# Side-chain changes in a minibinder against ribosomal protein mL53

The binder covers a mixed surface of mL53, a large ribosomal subunit protein from Aspidochirotida. The site takes in a loop bearing a tryptophan, a helical stretch with several basic side chains, and neighbouring strands. The binder is a helical protein of 79 residues.

Target sequence: MAKRAFEQVSLQFVKQIRLQFCPWEKSAKETRSFFSIIATNKVRETNPNCKFKTEVKHDGSTPQVLIEFDDGKKLLFKSEHLMCKEMVQKFTAIQQQKVAGAVNGGP

Starting binder sequence: QHFPYEPTLAEAIAIGMSFLRNLMPKGEKERMEDFLAKKDLSEKEKVEILLEYLEKYVDEDTEDYIKNAKQTLEDYVNQ

All structures and binding outcomes here come from computed predictions of the interface, not from measurement. Each trial alters the template, meaning the best design so far, and is compared with it.

## 1. Y5L/I13W

If Y5L/I13W is introduced, predicted binding is greatly impaired. In the template, Y5 in the binder's N-terminal loop hydrogen-bonds to target R44, and I13 in helix 1 rests against target P23 and W24. The variant cannot be placed reliably. Tryptophan may crowd the target loop, but the two effects are not separated.

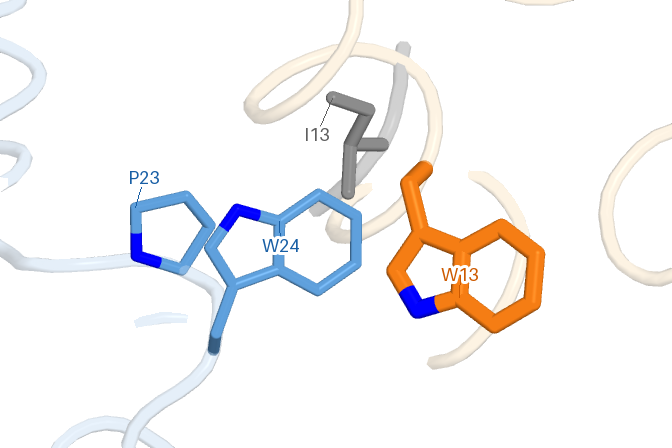
I13W beside target P23 and W24, with the old side chain gray, the new one orange and target residues blue. The close-ups each come from a single predicted structure, whose polar contacts are dashed; the discussion ignores those that don't recur across predictions.

## 2. S18A/P25E

For S18A/P25E, the predicted verdict is neutral, and the template stays. Binder S18 in helix 1 lies against target R32, whereas alanine only grazes R32 and S36. Binder loop position 25 makes no consistent contact as either residue. The serine hydroxyl therefore seems dispensable.

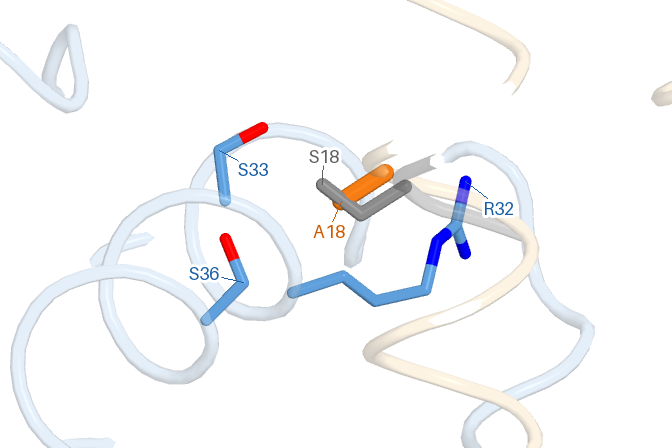
S18A with target R32, S33 and S36.

## 3. E11D

In silico, the E11D variant's affinity falls far below the template's. Binder E11 in helix 1 reaches target F35 and T54, while the variant has no dependable bound position. Aspartate keeps the charge but is one methylene shorter, which suggests that reach matters here.

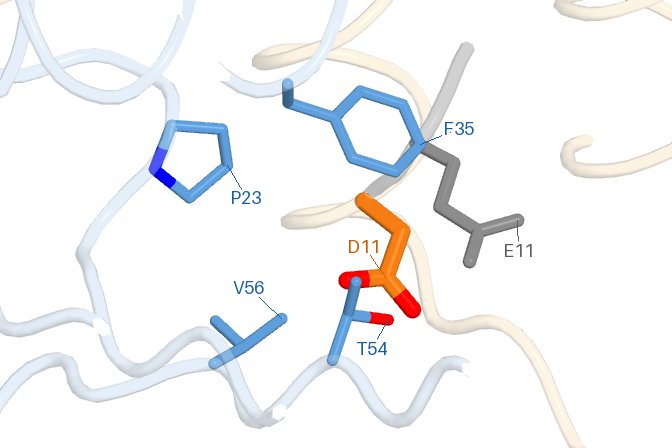
E11D, laid onto the template's pose, with target P23, F35, T54 and V56.

## 4. E33K/E43I

Carrying E33K/E43I, the binder is severely impaired in modelled binding, and its placement is uncertain. Binder E33 in helix 2 forms a salt bridge with target R32 and touches K26, while E43 in helix 3 hydrogen-bonds to target W24. Lysine brings positive charge to a basic patch and isoleucine cannot make that hydrogen bond, so either could be responsible.

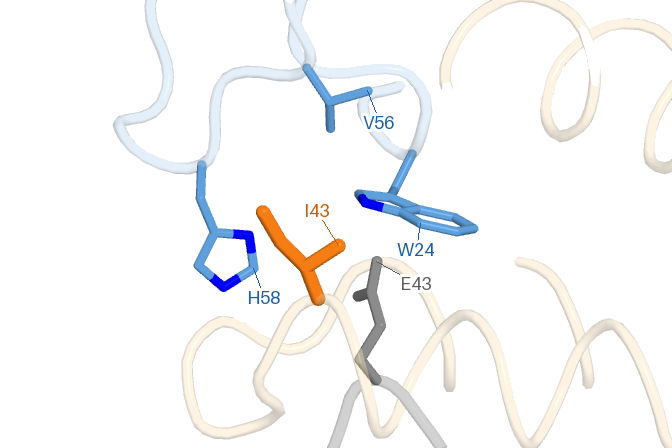
E43I with target W24, V56 and H58.

## 5. Y5F/Y65H

With Y5F/Y65H, the binder is predicted to bind better, and this design becomes the template. Binder F5 loses the tyrosine's hydrogen bond and contact with target R44. In helix 4, Y65 only brushes target S36, and H65 has no consistent partner. These contacts do not explain the gain, and neither change can be credited alone.

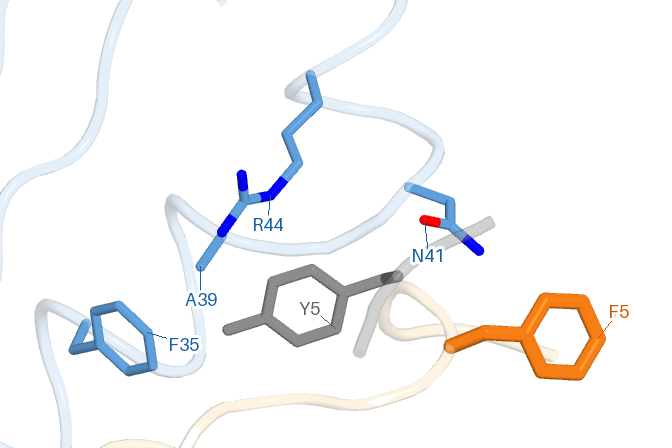
Y5F with target F35, A39, N41 and R44.

## 6. Q1L/I13E

Were the binder to take on Q1L/I13E, the expected result would be a large loss of binding. No trustworthy complex emerges. Binder Q1 only skims target N41, whereas I13 sits against the rings of target P23 and W24. A charge on that nonpolar surface is the likelier cause, though it is not tested alone.

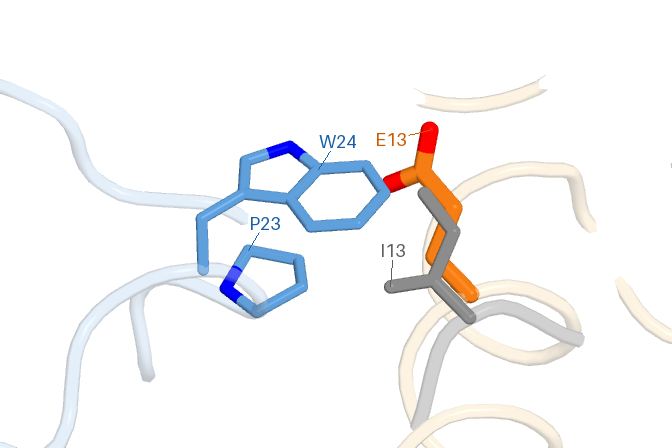
I13E with target P23 and W24.

## 7. I13L/D34Q

If I13L/D34Q is introduced, predicted binding drops sharply, and again the binder cannot be located with confidence. Leucine keeps position 13 hydrophobic but alters the shape presented to target P23 and W24. Glutamine removes the charge behind the salt bridge from binder D34, in helix 2, to target K26. Either may matter.

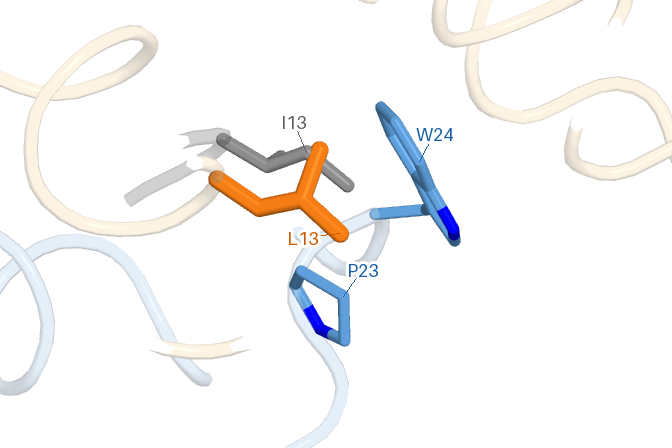
I13L with target P23 and W24.

## 8. R21D

Looking at R21D, the computed verdict is neutral, so it is not kept. Binder R21 in helix 1 lies against the like-charged target K29. Aspartate keeps that contact and forms a salt bridge with target R32. However, the binder's own K29 now approaches R32, and binder H2 loses a backbone hydrogen bond to target N41, which may offset the better charge pairing.

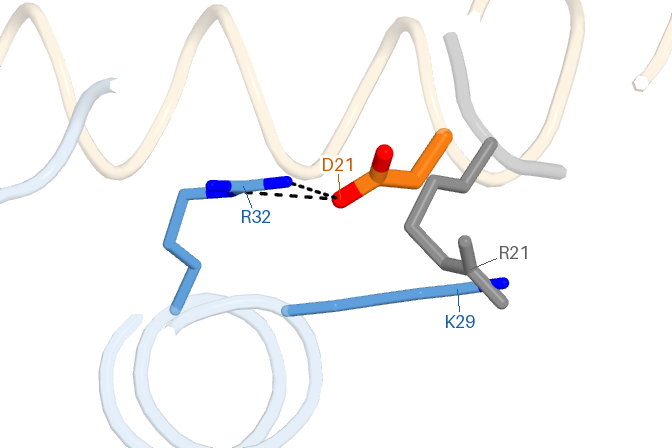
R21D with target K29 and R32.

## 9. E11Q

In silico, E11Q improves affinity greatly, and the variant becomes the template. In the preceding template, binder E11 contacts only target F35. Glutamine keeps that contact and adds a hydrogen bond to target T54. It has glutamate's reach without the charge, which plausibly suits a site that is partly aromatic and partly polar. Binder F5 also settles against target A39 and R44, and H65 against A39, while H2 and F3 give up contacts.

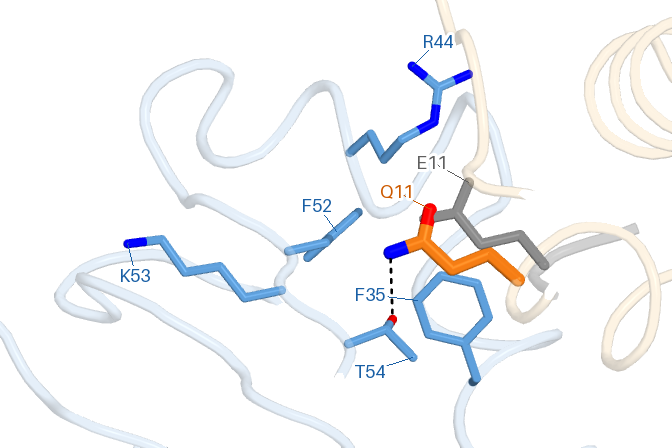
E11Q with target F35, R44, F52, K53 and T54.

## 10. M17L

Carrying M17L, the binder is weaker than the template in predicted binding. Both side chains at this helix 1 position touch target W24 and R32, and new polar contacts appear elsewhere, so the contacts do not account for the decline. Flexible, unbranched methionine may simply fit better.

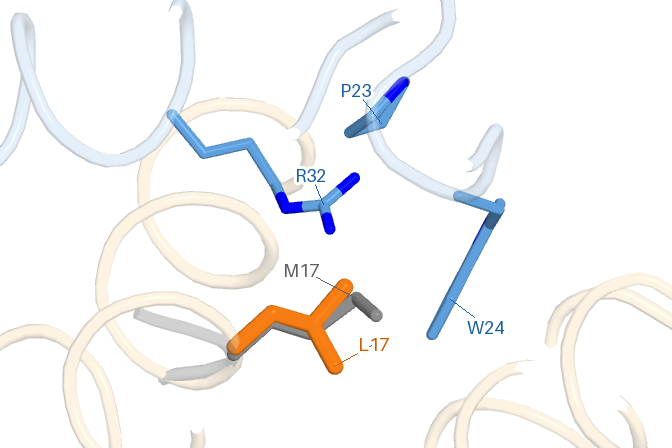
M17L with target P23, W24 and R32.

## 11. K67L

With K67L, the binder is expected to bind like the template, which is retained. Neither residue at this helix 4 position engages the target consistently. Binder E43 regains a hydrogen bond to target W24, with no evident benefit.

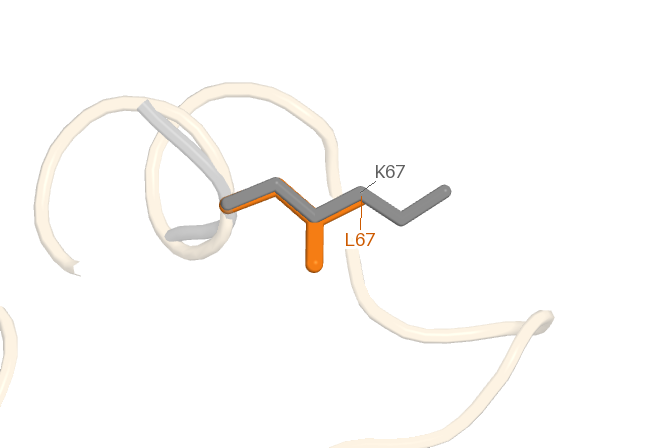
K67L, with no target residue close enough to be drawn.

## 12. P4K/R21D

Were the binder to take on P4K/R21D, predicted binding would fall steeply. Binder P4 lightly touches target R44, and lysine loses that contact. Binder D21 again pairs with target R32. Since R21D alone is neutral on an earlier template, suspicion falls on P4K, which may loosen the N-terminal loop or be repelled by R44.

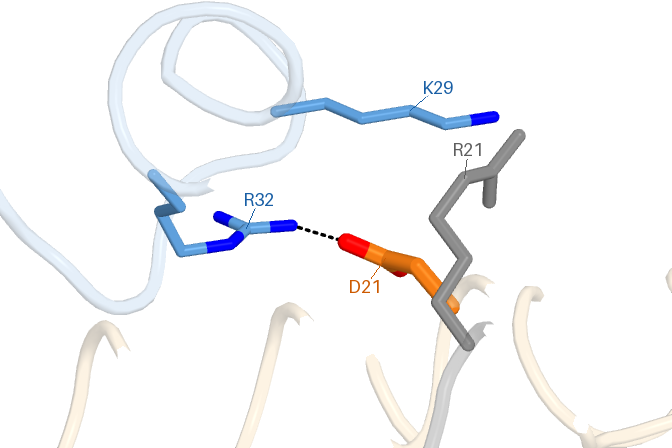
R21D with target K29 and R32.

## 13. L36K/E43R

If L36K/E43R is introduced, modelled binding is much poorer. Binder L36 in helix 2 lies against target W24. Lysine keeps the contact but brings its charge near target R32. Binder position 43 trades a faint contact with W24 for one with target H58, and the salt bridge from binder D34 to target K26 disappears. Repulsion is a plausible cause, though neither change is isolated.

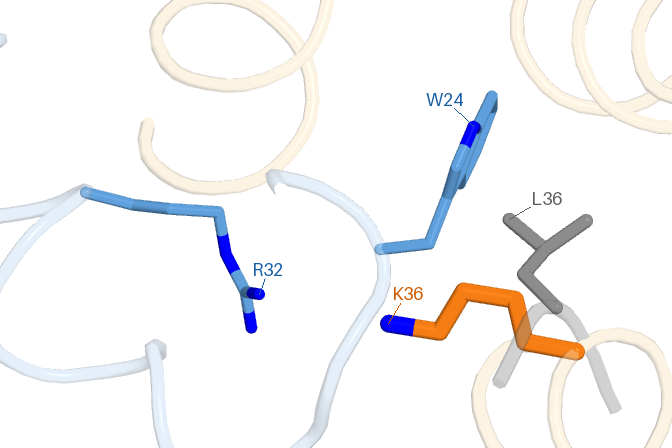
L36K with target W24 and R32.

## 14. T8V

For T8V, the predicted verdict is strongly unfavorable. Binder T8, in the loop before helix 1, only grazes target T54, and valine makes no stable contact. The binder shifts, and its Q11, A14 and I15 lose their links to target T54, F21 and F35, respectively. The threonine hydroxyl may help organize the start of the helix.

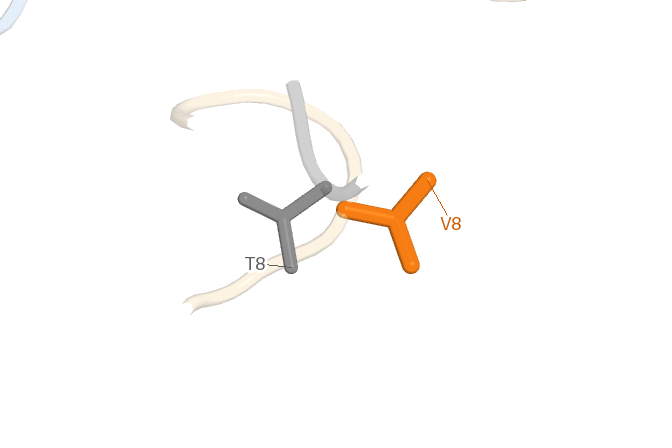
T8V, with the old binder laid onto the new pose and no target residue near enough to be drawn.

## 15. Q11I

In silico, the Q11I variant's affinity declines far below the template's. Isoleucine touches target F52 and T54 but gives up glutamine's hydrogen bond to T54 and its contact with F35. Binder I15 also leaves F35, and a new hydrogen bond from binder T8 to T54 does not compensate. Together with E11D and E11Q, this suggests that position 11 needs length and a polar tip, preferably uncharged.

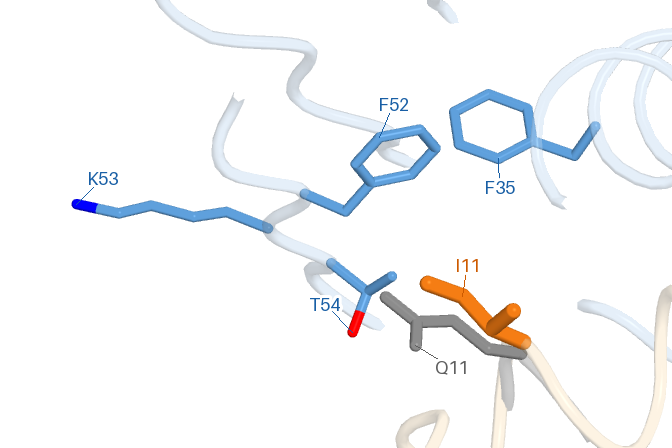
Q11I with target F35, F52, K53 and T54.

## 16. A14V/L36P

Carrying A14V/L36P, the binder is heavily impaired in predicted binding and has no reliable placement. Binder A14 in helix 1 sits against target F21 and R32, where valine may be too bulky. Proline could disrupt helix 2 and the contact that binder L36 makes with target W24. Either could explain the loss.

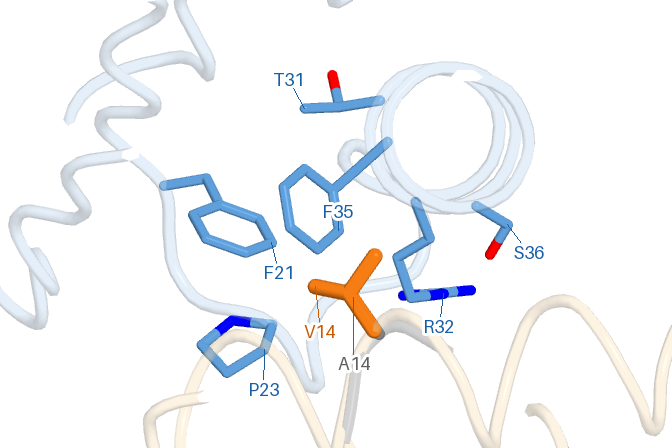
A14V, laid onto the template's pose, with target F21, P23, T31, R32, F35 and S36.

## The final design and the target's preferences

The best design is the template from trial 9, carrying Y5F/E11Q/Y65H. It is predicted to bind far better than the starting binder, with a confidently modelled interface.

Final binder sequence: QHFPFEPTLAQAIAIGMSFLRNLMPKGEKERMEDFLAKKDLSEKEKVEILLEYLEKYVDEDTEDHIKNAKQTLEDYVNQ

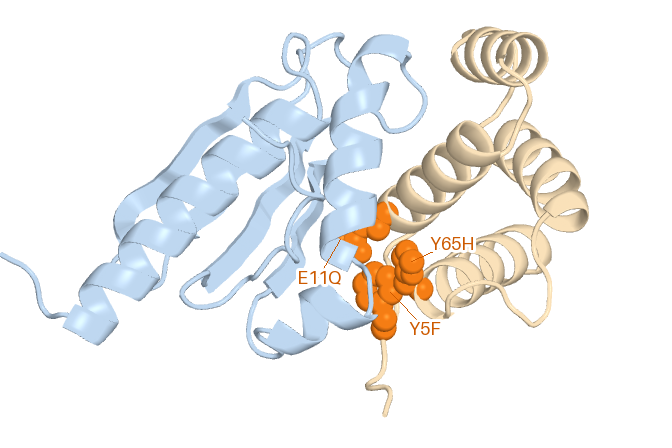
The final complex, with the target pale blue, the binder pale orange and side chains that differ from the start as orange spheres.

The predictions favor a largely nonpolar cradle for target W24, formed by binder I13, M17, L36, K46, V47 and L50. Methionine is preferred to leucine at position 17. Along helix 1, the small A14 meets target F21 and R32, and I15 covers F35. The clearest preference is for glutamine at binder position 11, long and neutral, lying against F35 and hydrogen-bonding to T54. Binder T8 is worth keeping despite its slight contact.

At the edges, binder D34 supplies an acidic partner for target K26, while F5 and H65, favored as a pair, lie near target A39. Binder positions 18, 21, 25 and 67 tolerate the changes tried, without predicted gain.

The predictions disfavor a shorter or purely hydrophobic residue at binder position 11 and valine at position 8. With less certainty, because the changes come in pairs, they also argue against replacing binder P4, I13, A14 or L36, and against adding positive charge near target K26 and R32.